# Fitting a nanobody to a RelE/ParE toxin

The target is a RelE/ParE family toxin from a type II toxin-antitoxin system of Rhodobacterales.

Target sequence: MTYRIRFHPLVADDLDWIAGWISDYAGASSAAVKINEIEQTIRSLALTPHKGSMRDEIAPGLRAIPAGRKGVVVFAVDDDVREVLIYAVSYGGADWVRRSRARS

Starting nanobody: EVQLVESGGGVVQPGGSLRLSCAASGFTVSDRYMSWVRQAPGKGPEWVSWISAFSRRTFYADSVKGRFTISRDNSKNTLYLQMNSLRPEDTALYYCATDFLPGGQFRSSSQGTLVTVSS

Co-folded model of the target and the binder:
Amino acid sequence: MTYRIRFHPLVADDLDWIAGWISDYAGASSAAVKINEIEQTIRSLALTPHKGSMRDEIAPGLRAIPAGRKGVVVFAVDDDVREVLIYAVSYGGADWVRRSRARS
Amino acid sequence: EVQLVESGGGVVQPGGSLRLSCAASGFTVSDRYMSWVRQAPGKGPEWVSWISAFSRRTFYADSVKGRFTISRDNSKNTLYLQMNSLRPEDTALYYCATDFLPGGQFRSSSQGTLVTVSS
């Protein structure tokens, strides 16, 4: 049974910022590989939505899952409508907690 | 069934242009991370361009940056590669590909279309 993936409006900005930052430090090919890794992690939630660590301290019902070595995907699962809402995507750790609180 | 069928290859002089098309069925191209790959005779595959699904970003290998443009047309469910200022070293078999999620879905790629750049 497949869940529908939905995005908080600011997640595209998260991904664009991550792509730009990696491009500046490691080049366009490295950015493409890391963005693909993050997007594949997001897509996996359609099939396996209940994985990851519960992060209720940020907001009730939030979950987080690593995307590769430095990426984090923050999401919530609504089983009643079989949807996953992607709240934030981060790379390098520190900003995703603040970002997720602002969006919850 | 996921299927990718490409077209638009051919012979062109250096400095010329070609537009490759990759028609998809069984999925929507705008929902997937898509790429163009080329393989020159006697060489391994080289990823030359990528288009992300969610960020709408495009990426290019240094060897083609500024000359090639990846795009897609959702109404035709088709991925494109516009190749300008072609050089003899761009001669290769070009194919499109997508990655699928783990858990029983397949990586899919097209068979390839030959691009030959020669004077």

The site is mostly helical, spanning the target's Ala12 to Gly20 and Ala28 to Arg43, with Phe7 contributed by a strand. Numbering is sequential along each chain and follows no antibody scheme.

Nothing here is measured: every structure and every effect on binding is computed. Each design is made from the best so far, called the reference, and compared with it.

## 1. Arg57→Tyr

Problem: The starting nanobody cannot be placed reliably on the target, so Arg57, in its CDR2 loop, has no assignable partners. How is predicted binding affected by Arg57→Tyr?

Solution: Negatively. Trading a charge for a ring leaves the placement uncertain, so no contacts explain the decline. The start remains the reference.

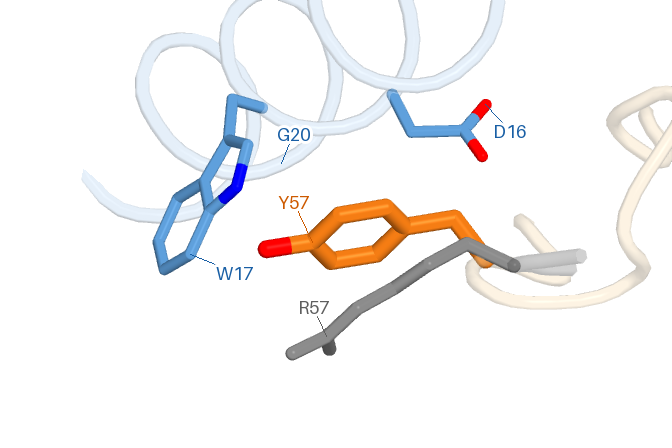
Arg57→Tyr near target Asp16, Trp17 and Gly20, with the old binder laid onto the new pose, the old side chain gray, the new orange and target residues blue. Dashes in these pictures mark polar contacts in a single prediction; only those that persist from model to model count as bonds in the text.

## 2. Arg32→Tyr and Trp50→Ser

Problem: Binder Arg32 lies in CDR1 and Trp50 at the start of CDR2, neither with dependable contacts. How do Arg32→Tyr and Trp50→Ser alter recognition of the target?

Solution: Predicted recognition improves greatly, and this becomes the reference. Tyr32 rests against target Arg43, while Ser50 has no consistent partner. Removing a repulsion between arginines may help, as may clearing away a bulky ring, but neither mutation can be credited alone.

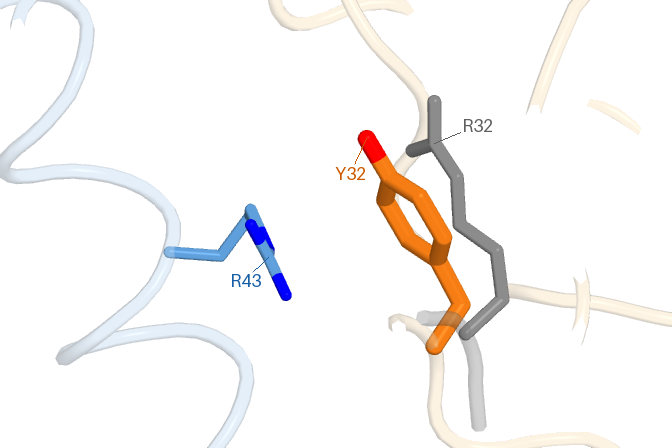
Arg32→Tyr beside target Arg43.

## 3. Phe54→Tyr

Problem: Binder Phe54, in CDR2, nestles among target Phe7, Leu15, Glu39, Ile42 and Arg43, its backbone hydrogen-bonded to Glu39. How is the thermodynamic favourability of binding affected by Phe54→Tyr?

Solution: It is predicted to go up, and the mutation is kept. Tyr54 retains the backbone bond and its packing with Phe7, Glu39 and Ile42, leaves Leu15, and now hydrogen-bonds to Arg43. A ring with a polar tip probably suits this greasy patch with charged edges.

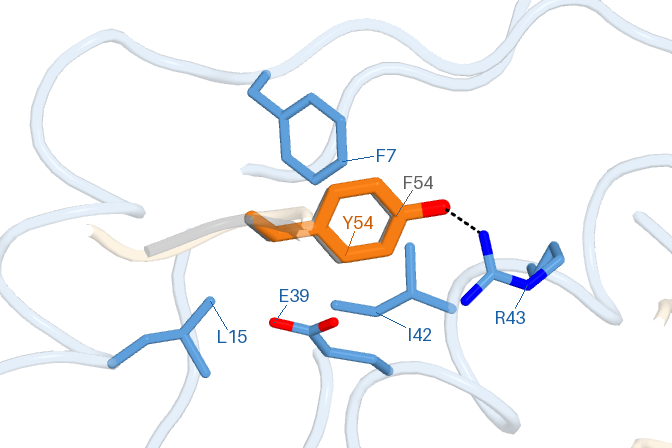
Phe54→Tyr among target Phe7, Leu15, Glu39, Ile42 and Arg43.

## 4. Tyr32→Lys and Ser55→Thr

Problem: Binder Tyr32 leans on target Arg43, and CDR2's Ser55 on target Leu15. Up, down or flat: where do Tyr32→Lys and Ser55→Thr send predicted binding?

Solution: Sharply down, so neither is kept. Lys32 puts a positive charge near Arg43, and Thr55 touches target Ala12 as well as Leu15. Binder Arg56 loses contacts with target Asp13 and Asp16, though others form elsewhere. Repulsion is a plausible cause, but threonine may share the blame.

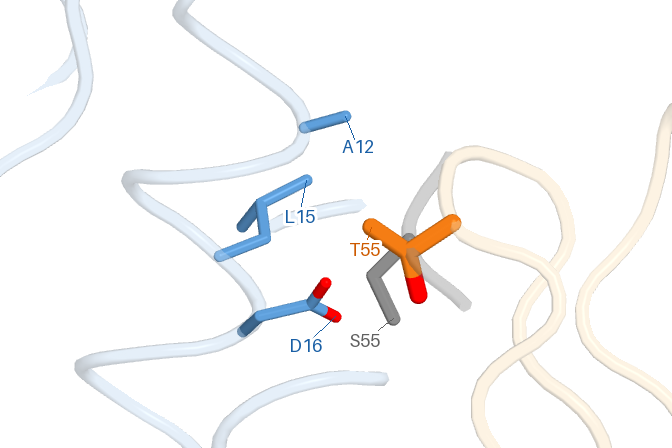
Ser55→Thr with target Ala12, Leu15 and Asp16.

## 5. Tyr33→Phe

Problem: Binder Tyr33, in CDR1, covers target Ala32, Ile35 and Asn36 and hydrogen-bonds to Ala32's backbone. How is predicted binding affected by Tyr33→Phe?

Solution: Positively, making this the reference. Phe33 covers the same residues without the hydrogen bond. Binder Trp47 now reaches target Ala28, and binder Asp99 forms a salt bridge with target Arg43. Burying the hydroxyl may cost more than its bond repays.

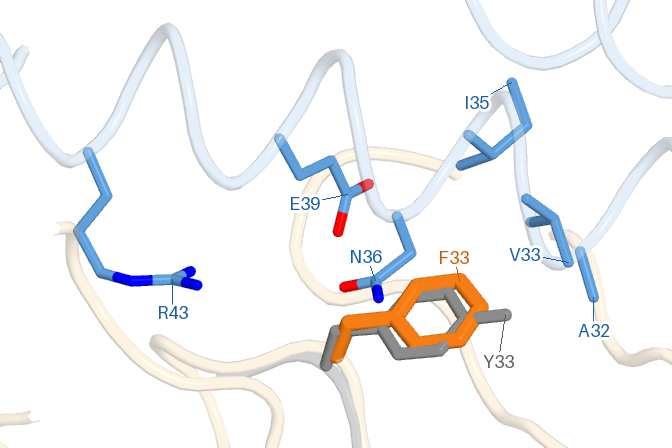
Tyr33→Phe with target residues including Ala32, Ile35 and Asn36.

## 6. Tyr32→Phe

Problem: The binder's neighbouring Tyr32 still lies against target Arg43. How does Tyr32→Phe alter recognition?

Solution: Predicted recognition is essentially unchanged, and Tyr32 stays. Phe32 also meets Arg43, suggesting that the ring matters more than the hydroxyl. Binder Asp99's salt bridge and binder Ser55's hydrogen bond to target Asp16 disappear at little apparent cost.

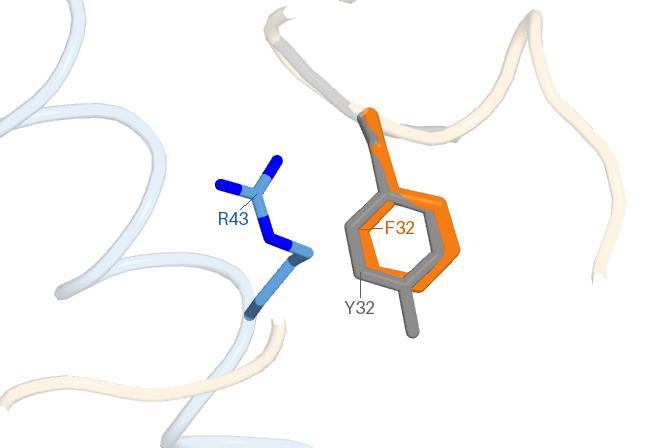
Tyr32→Phe beside target Arg43.

## 7. Ala53→Arg

Problem: Binder Ala53, in CDR2, hydrogen-bonds through its backbone to target Glu39. What does Ala53→Arg do to the favourability of binding?

Solution: It is predicted to fall steeply, so alanine stays. Arg53 keeps the backbone bond but gains no salt bridge, while binder Ser55 and Arg57 lose contacts with target Asp16. The long side chain probably disturbs the loop.

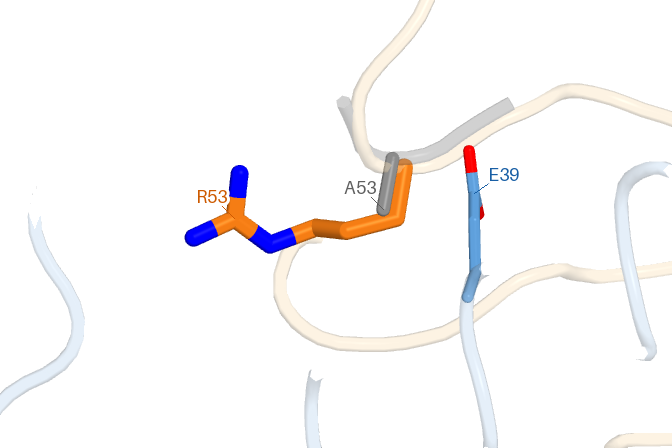
Ala53→Arg beside target Glu39.

## 8. Phe100→Trp

Problem: Binder Phe100, in CDR3, makes a backbone hydrogen bond to target Gln40. Up, down or flat: how does Phe100→Trp affect predicted binding?

Solution: Flat, and the reference stands. The backbone of Trp100 bonds to target Asn36 instead. Neither ring finds steady packing, which may be why enlarging it achieves little.

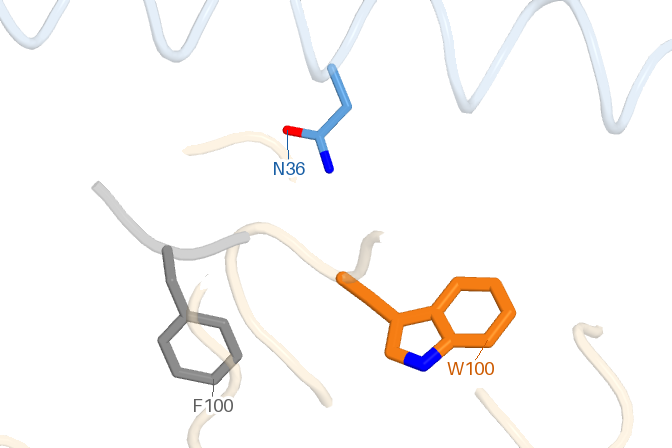
Phe100→Trp near target Asn36, with the old binder laid onto the new pose.

## 9. Ser52→His

Problem: Binder Ser52, in CDR2, hydrogen-bonds to target Glu39. How is predicted binding affected by Ser52→His?

Solution: Negatively, so serine stays. His52 touches target Ala32, Ile35, Asn36 and Glu39, but its hydrogen bond goes to Ala32's backbone. Despite some gains nearby, binder Phe33, Trp47 and Ser55 each lose packing. Histidine seems to crowd its neighbours while sacrificing a useful bond to the carboxylate.

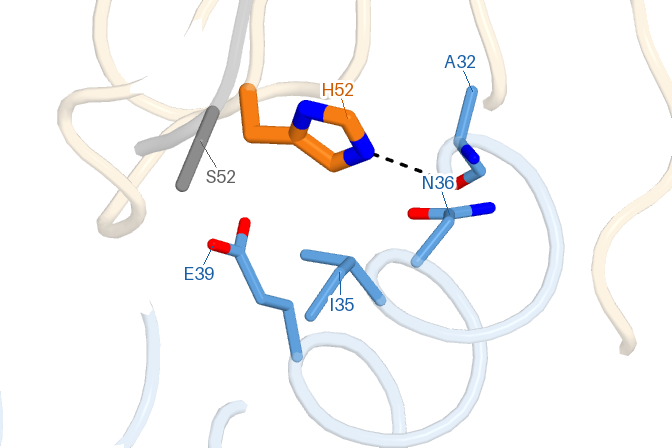
Ser52→His with target Ala32, Ile35, Asn36 and Glu39.

## 10. Ser52→Tyr

Problem: Binder Ser52 offers its hydroxyl to target Glu39, and tyrosine also carries one. How does Ser52→Tyr alter recognition?

Solution: Predicted recognition worsens greatly, and the design is dropped. The nanobody no longer has a trustworthy placement, so its contacts cannot be read. Together with histidine, this suggests too little room for a ring.

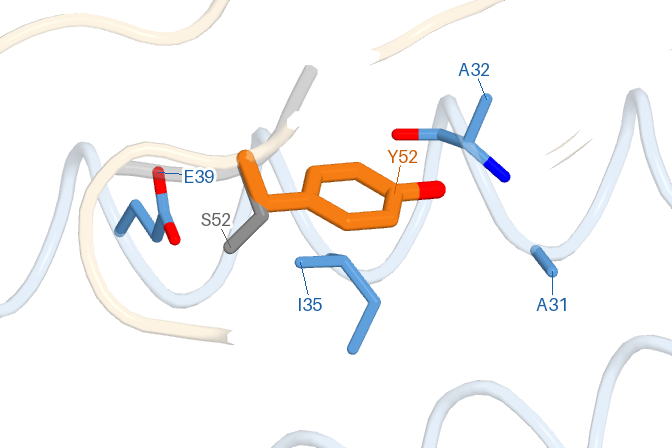
Ser52→Tyr with target Ala31, Ala32, Ile35 and Glu39.

## 11. Ser50→Val

Problem: Binder Ser50 only grazes target Ala32. How is the favourability of binding affected by Ser50→Val?

Solution: It is predicted to drop a long way, so Ser50 remains. Val50 finds no lasting partner. Binder Trp47 loses target Ala28 and Ala32, and binder Ser55 trades its bond to target Asp16 for a backbone bond to Glu39. The branched, nonpolar side chain may act indirectly by unsettling Trp47.

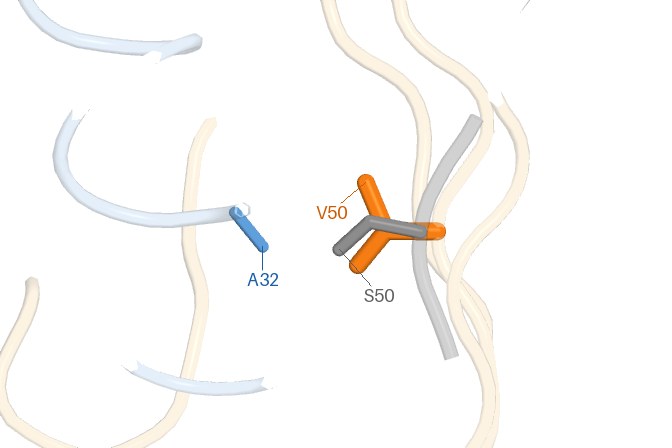
Ser50→Val near target Ala32.

## 12. Tyr54→Arg

Problem: Binder Tyr54 now sits against target Phe7, Glu39 and Ile42, its backbone bonded to Glu39. Does Tyr54→Arg send predicted binding up or down, or leave it flat?

Solution: Far down, and tyrosine stays. The binding arrangement becomes too uncertain to interpret. Arginine could in principle pair with Glu39, but presumably cannot replace a ring against the hydrophobic Phe7 and Ile42.

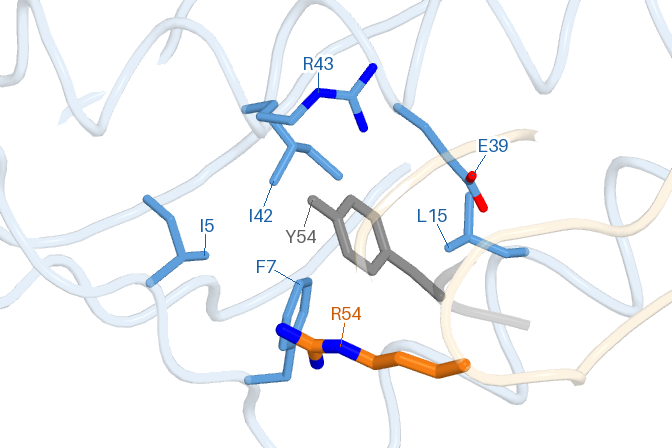
Tyr54→Arg laid onto the earlier design's pose, near target Phe7, Leu15, Glu39, Ile42 and Arg43.

## 13. Arg56→Lys

Problem: Binder Arg56, in CDR2, forms salt bridges with target Asp13 and Asp16, also meeting Asp16 through packing and a backbone hydrogen bond. How is predicted binding affected by Arg56→Lys?

Solution: It isn't, really, and the reference holds. Lys56 makes no persistent contact, but binder Arg57 takes up a salt bridge with Asp16. The neighbouring arginine may compensate on this acidic patch.

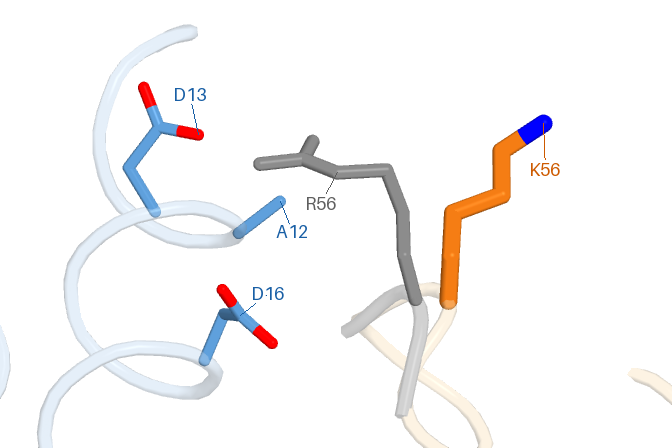
Arg56→Lys with target Ala12, Asp13 and Asp16.

## 14. Phe33→Asn and Tyr54→Ile

Problem: Binder Phe33 covers target Ala32, Ile35 and Asn36, while binder Tyr54 meets target Phe7, Glu39 and Ile42. How do Phe33→Asn and Tyr54→Ile alter recognition?

Solution: Predicted recognition is much worse, and both are discarded. Asn33 touches and hydrogen-bonds to Asn36 but abandons Ala32 and Ile35. Ile54 keeps tyrosine's partners and adds target Leu15. Several polar links break, including binder Ser52's bond to Glu39. Lost hydrophobic cover at position 33 may matter, though the mutations are not tested separately.

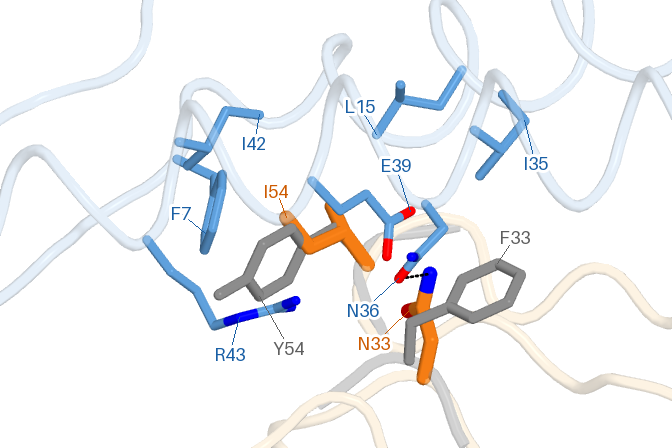
Phe33→Asn and Tyr54→Ile with target residues including Phe7, Ile35, Asn36, Glu39 and Ile42.

## 15. Phe59→Leu

Problem: Binder Phe59, on the strand leaving CDR2, contacts target Ala19, Ala31, Ala32 and Ile35. What happens to the favourability of binding with Phe59→Leu?

Solution: It is predicted to be about the same, so Phe59 stays. Leu59 holds only Ala31 and Ala32, and contacts around target Asp16 rearrange, with binder Arg57 gaining a salt bridge. A smaller hydrophobic group appears sufficient.

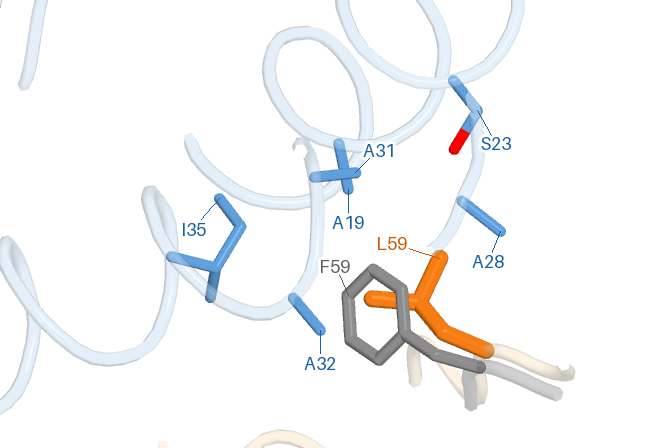
Phe59→Leu with target residues including Ala19, Ala31, Ala32 and Ile35.

## 16. Ser50→Tyr and Ala53→Tyr

Problem: Binder Ser50 brushes target Ala32, and binder Ala53's backbone bonds to target Glu39. Up, down or flat: how do Ser50→Tyr and Ala53→Tyr affect predicted binding?

Solution: Heavily down, and neither is kept. No reliable arrangement of the complex emerges. Crowding would fit the earlier results at both positions, although either ring, or both, could be responsible.

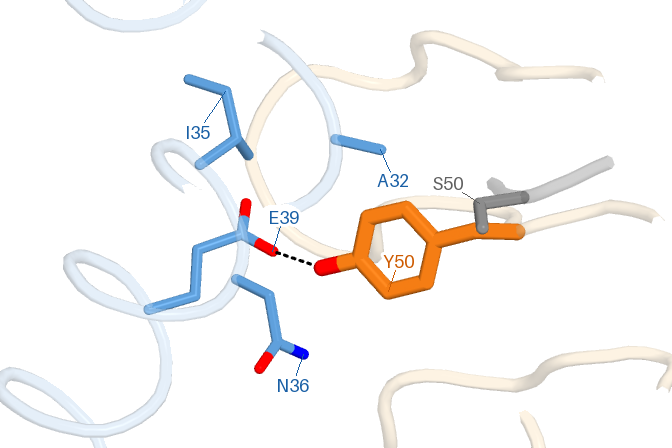
Ser50→Tyr with target Ala32, Ile35, Asn36 and Glu39.

## 17. Asp99→Arg

Problem: Binder Asp99, in CDR3, lies against target Asn36 and Gln40 and forms a salt bridge with Arg43. How is predicted binding affected by Asp99→Arg?

Solution: Negatively, so aspartate stays. Arg99 merely skims Gln40, while binder Asp31 exchanges its backbone bond to Arg43 for a salt bridge. That replacement apparently cannot offset the lost packing and the reversed charge.

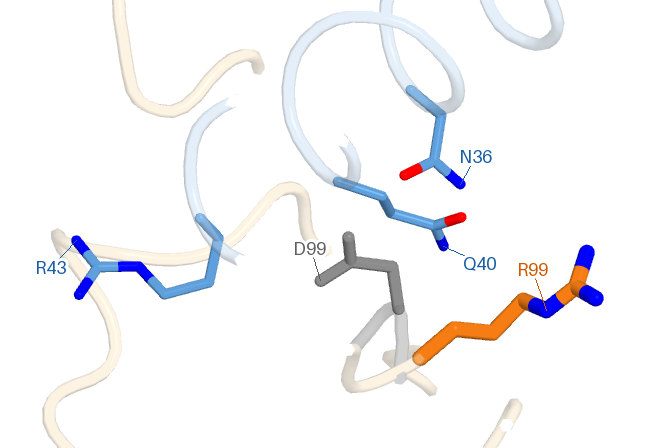
Asp99→Arg with target Asn36, Gln40 and Arg43.

## 18. Phe100→Leu

Problem: Binder Phe100 engages target Gln40 through its backbone alone. How does Phe100→Leu alter recognition?

Solution: Predicted recognition hardly changes, and Phe100 stays. Leu100 has no regular partner, and binder Ser55 loses its bond to target Asp16. As with tryptophan, the side chain seems to contribute little.

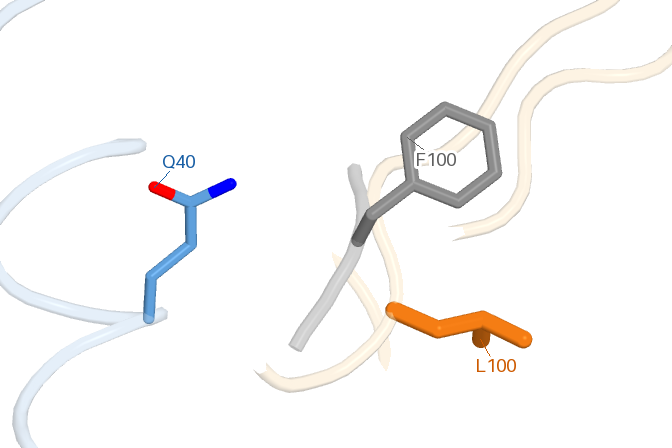
Phe100→Leu near target Gln40.

## What the target asks of a binder

The best overall is design 5, carrying Arg32→Tyr, Tyr33→Phe, Trp50→Ser and Phe54→Tyr. It is predicted to bind far better than the start, and its interface is modelled with confidence.

Final nanobody: EVQLVESGGGVVQPGGSLRLSCAASGFTVSDYFMSWVRQAPGKGPEWVSSISAYSRRTFYADSVKGRFTISRDNSKNTLYLQMNSLRPEDTALYYCATDFLPGGQFRSSSQGTLVTVSS

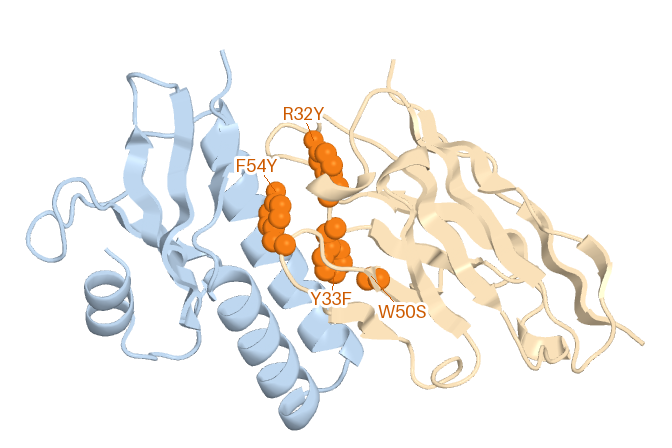
The whole final complex, with the target pale blue, the binder pale orange and side chains that differ from the start as orange spheres.

The predictions favour aromatic rings at three binder positions: tyrosine at 54 against target Phe7 and Ile42, phenylalanine at 33 over target Ala32, Ile35 and Asn36, and either ring at 32 beside target Arg43. The binder's Trp47 and a hydrophobic residue at 59 extend this cover over the target's alanine-rich surface.

They also favour small residues in between, namely binder Ser50, Ser52 and Ala53, with Ser52 and the backbone of 53 and 54 holding target Glu39. Charges do best when complementary, with binder Asp99 near target Arg43 and basic residues at binder 56 and 57 facing target Asp13 and Asp16. Lysine at 56, leucine at 59, and leucine or tryptophan at 100 are tolerated without predicted gain.

The changes to avoid are added bulk at binder 50, 52 or 53, arginine at 54 or 99, and probably a positive charge at 32 or the joint loss of the rings at 33 and 54.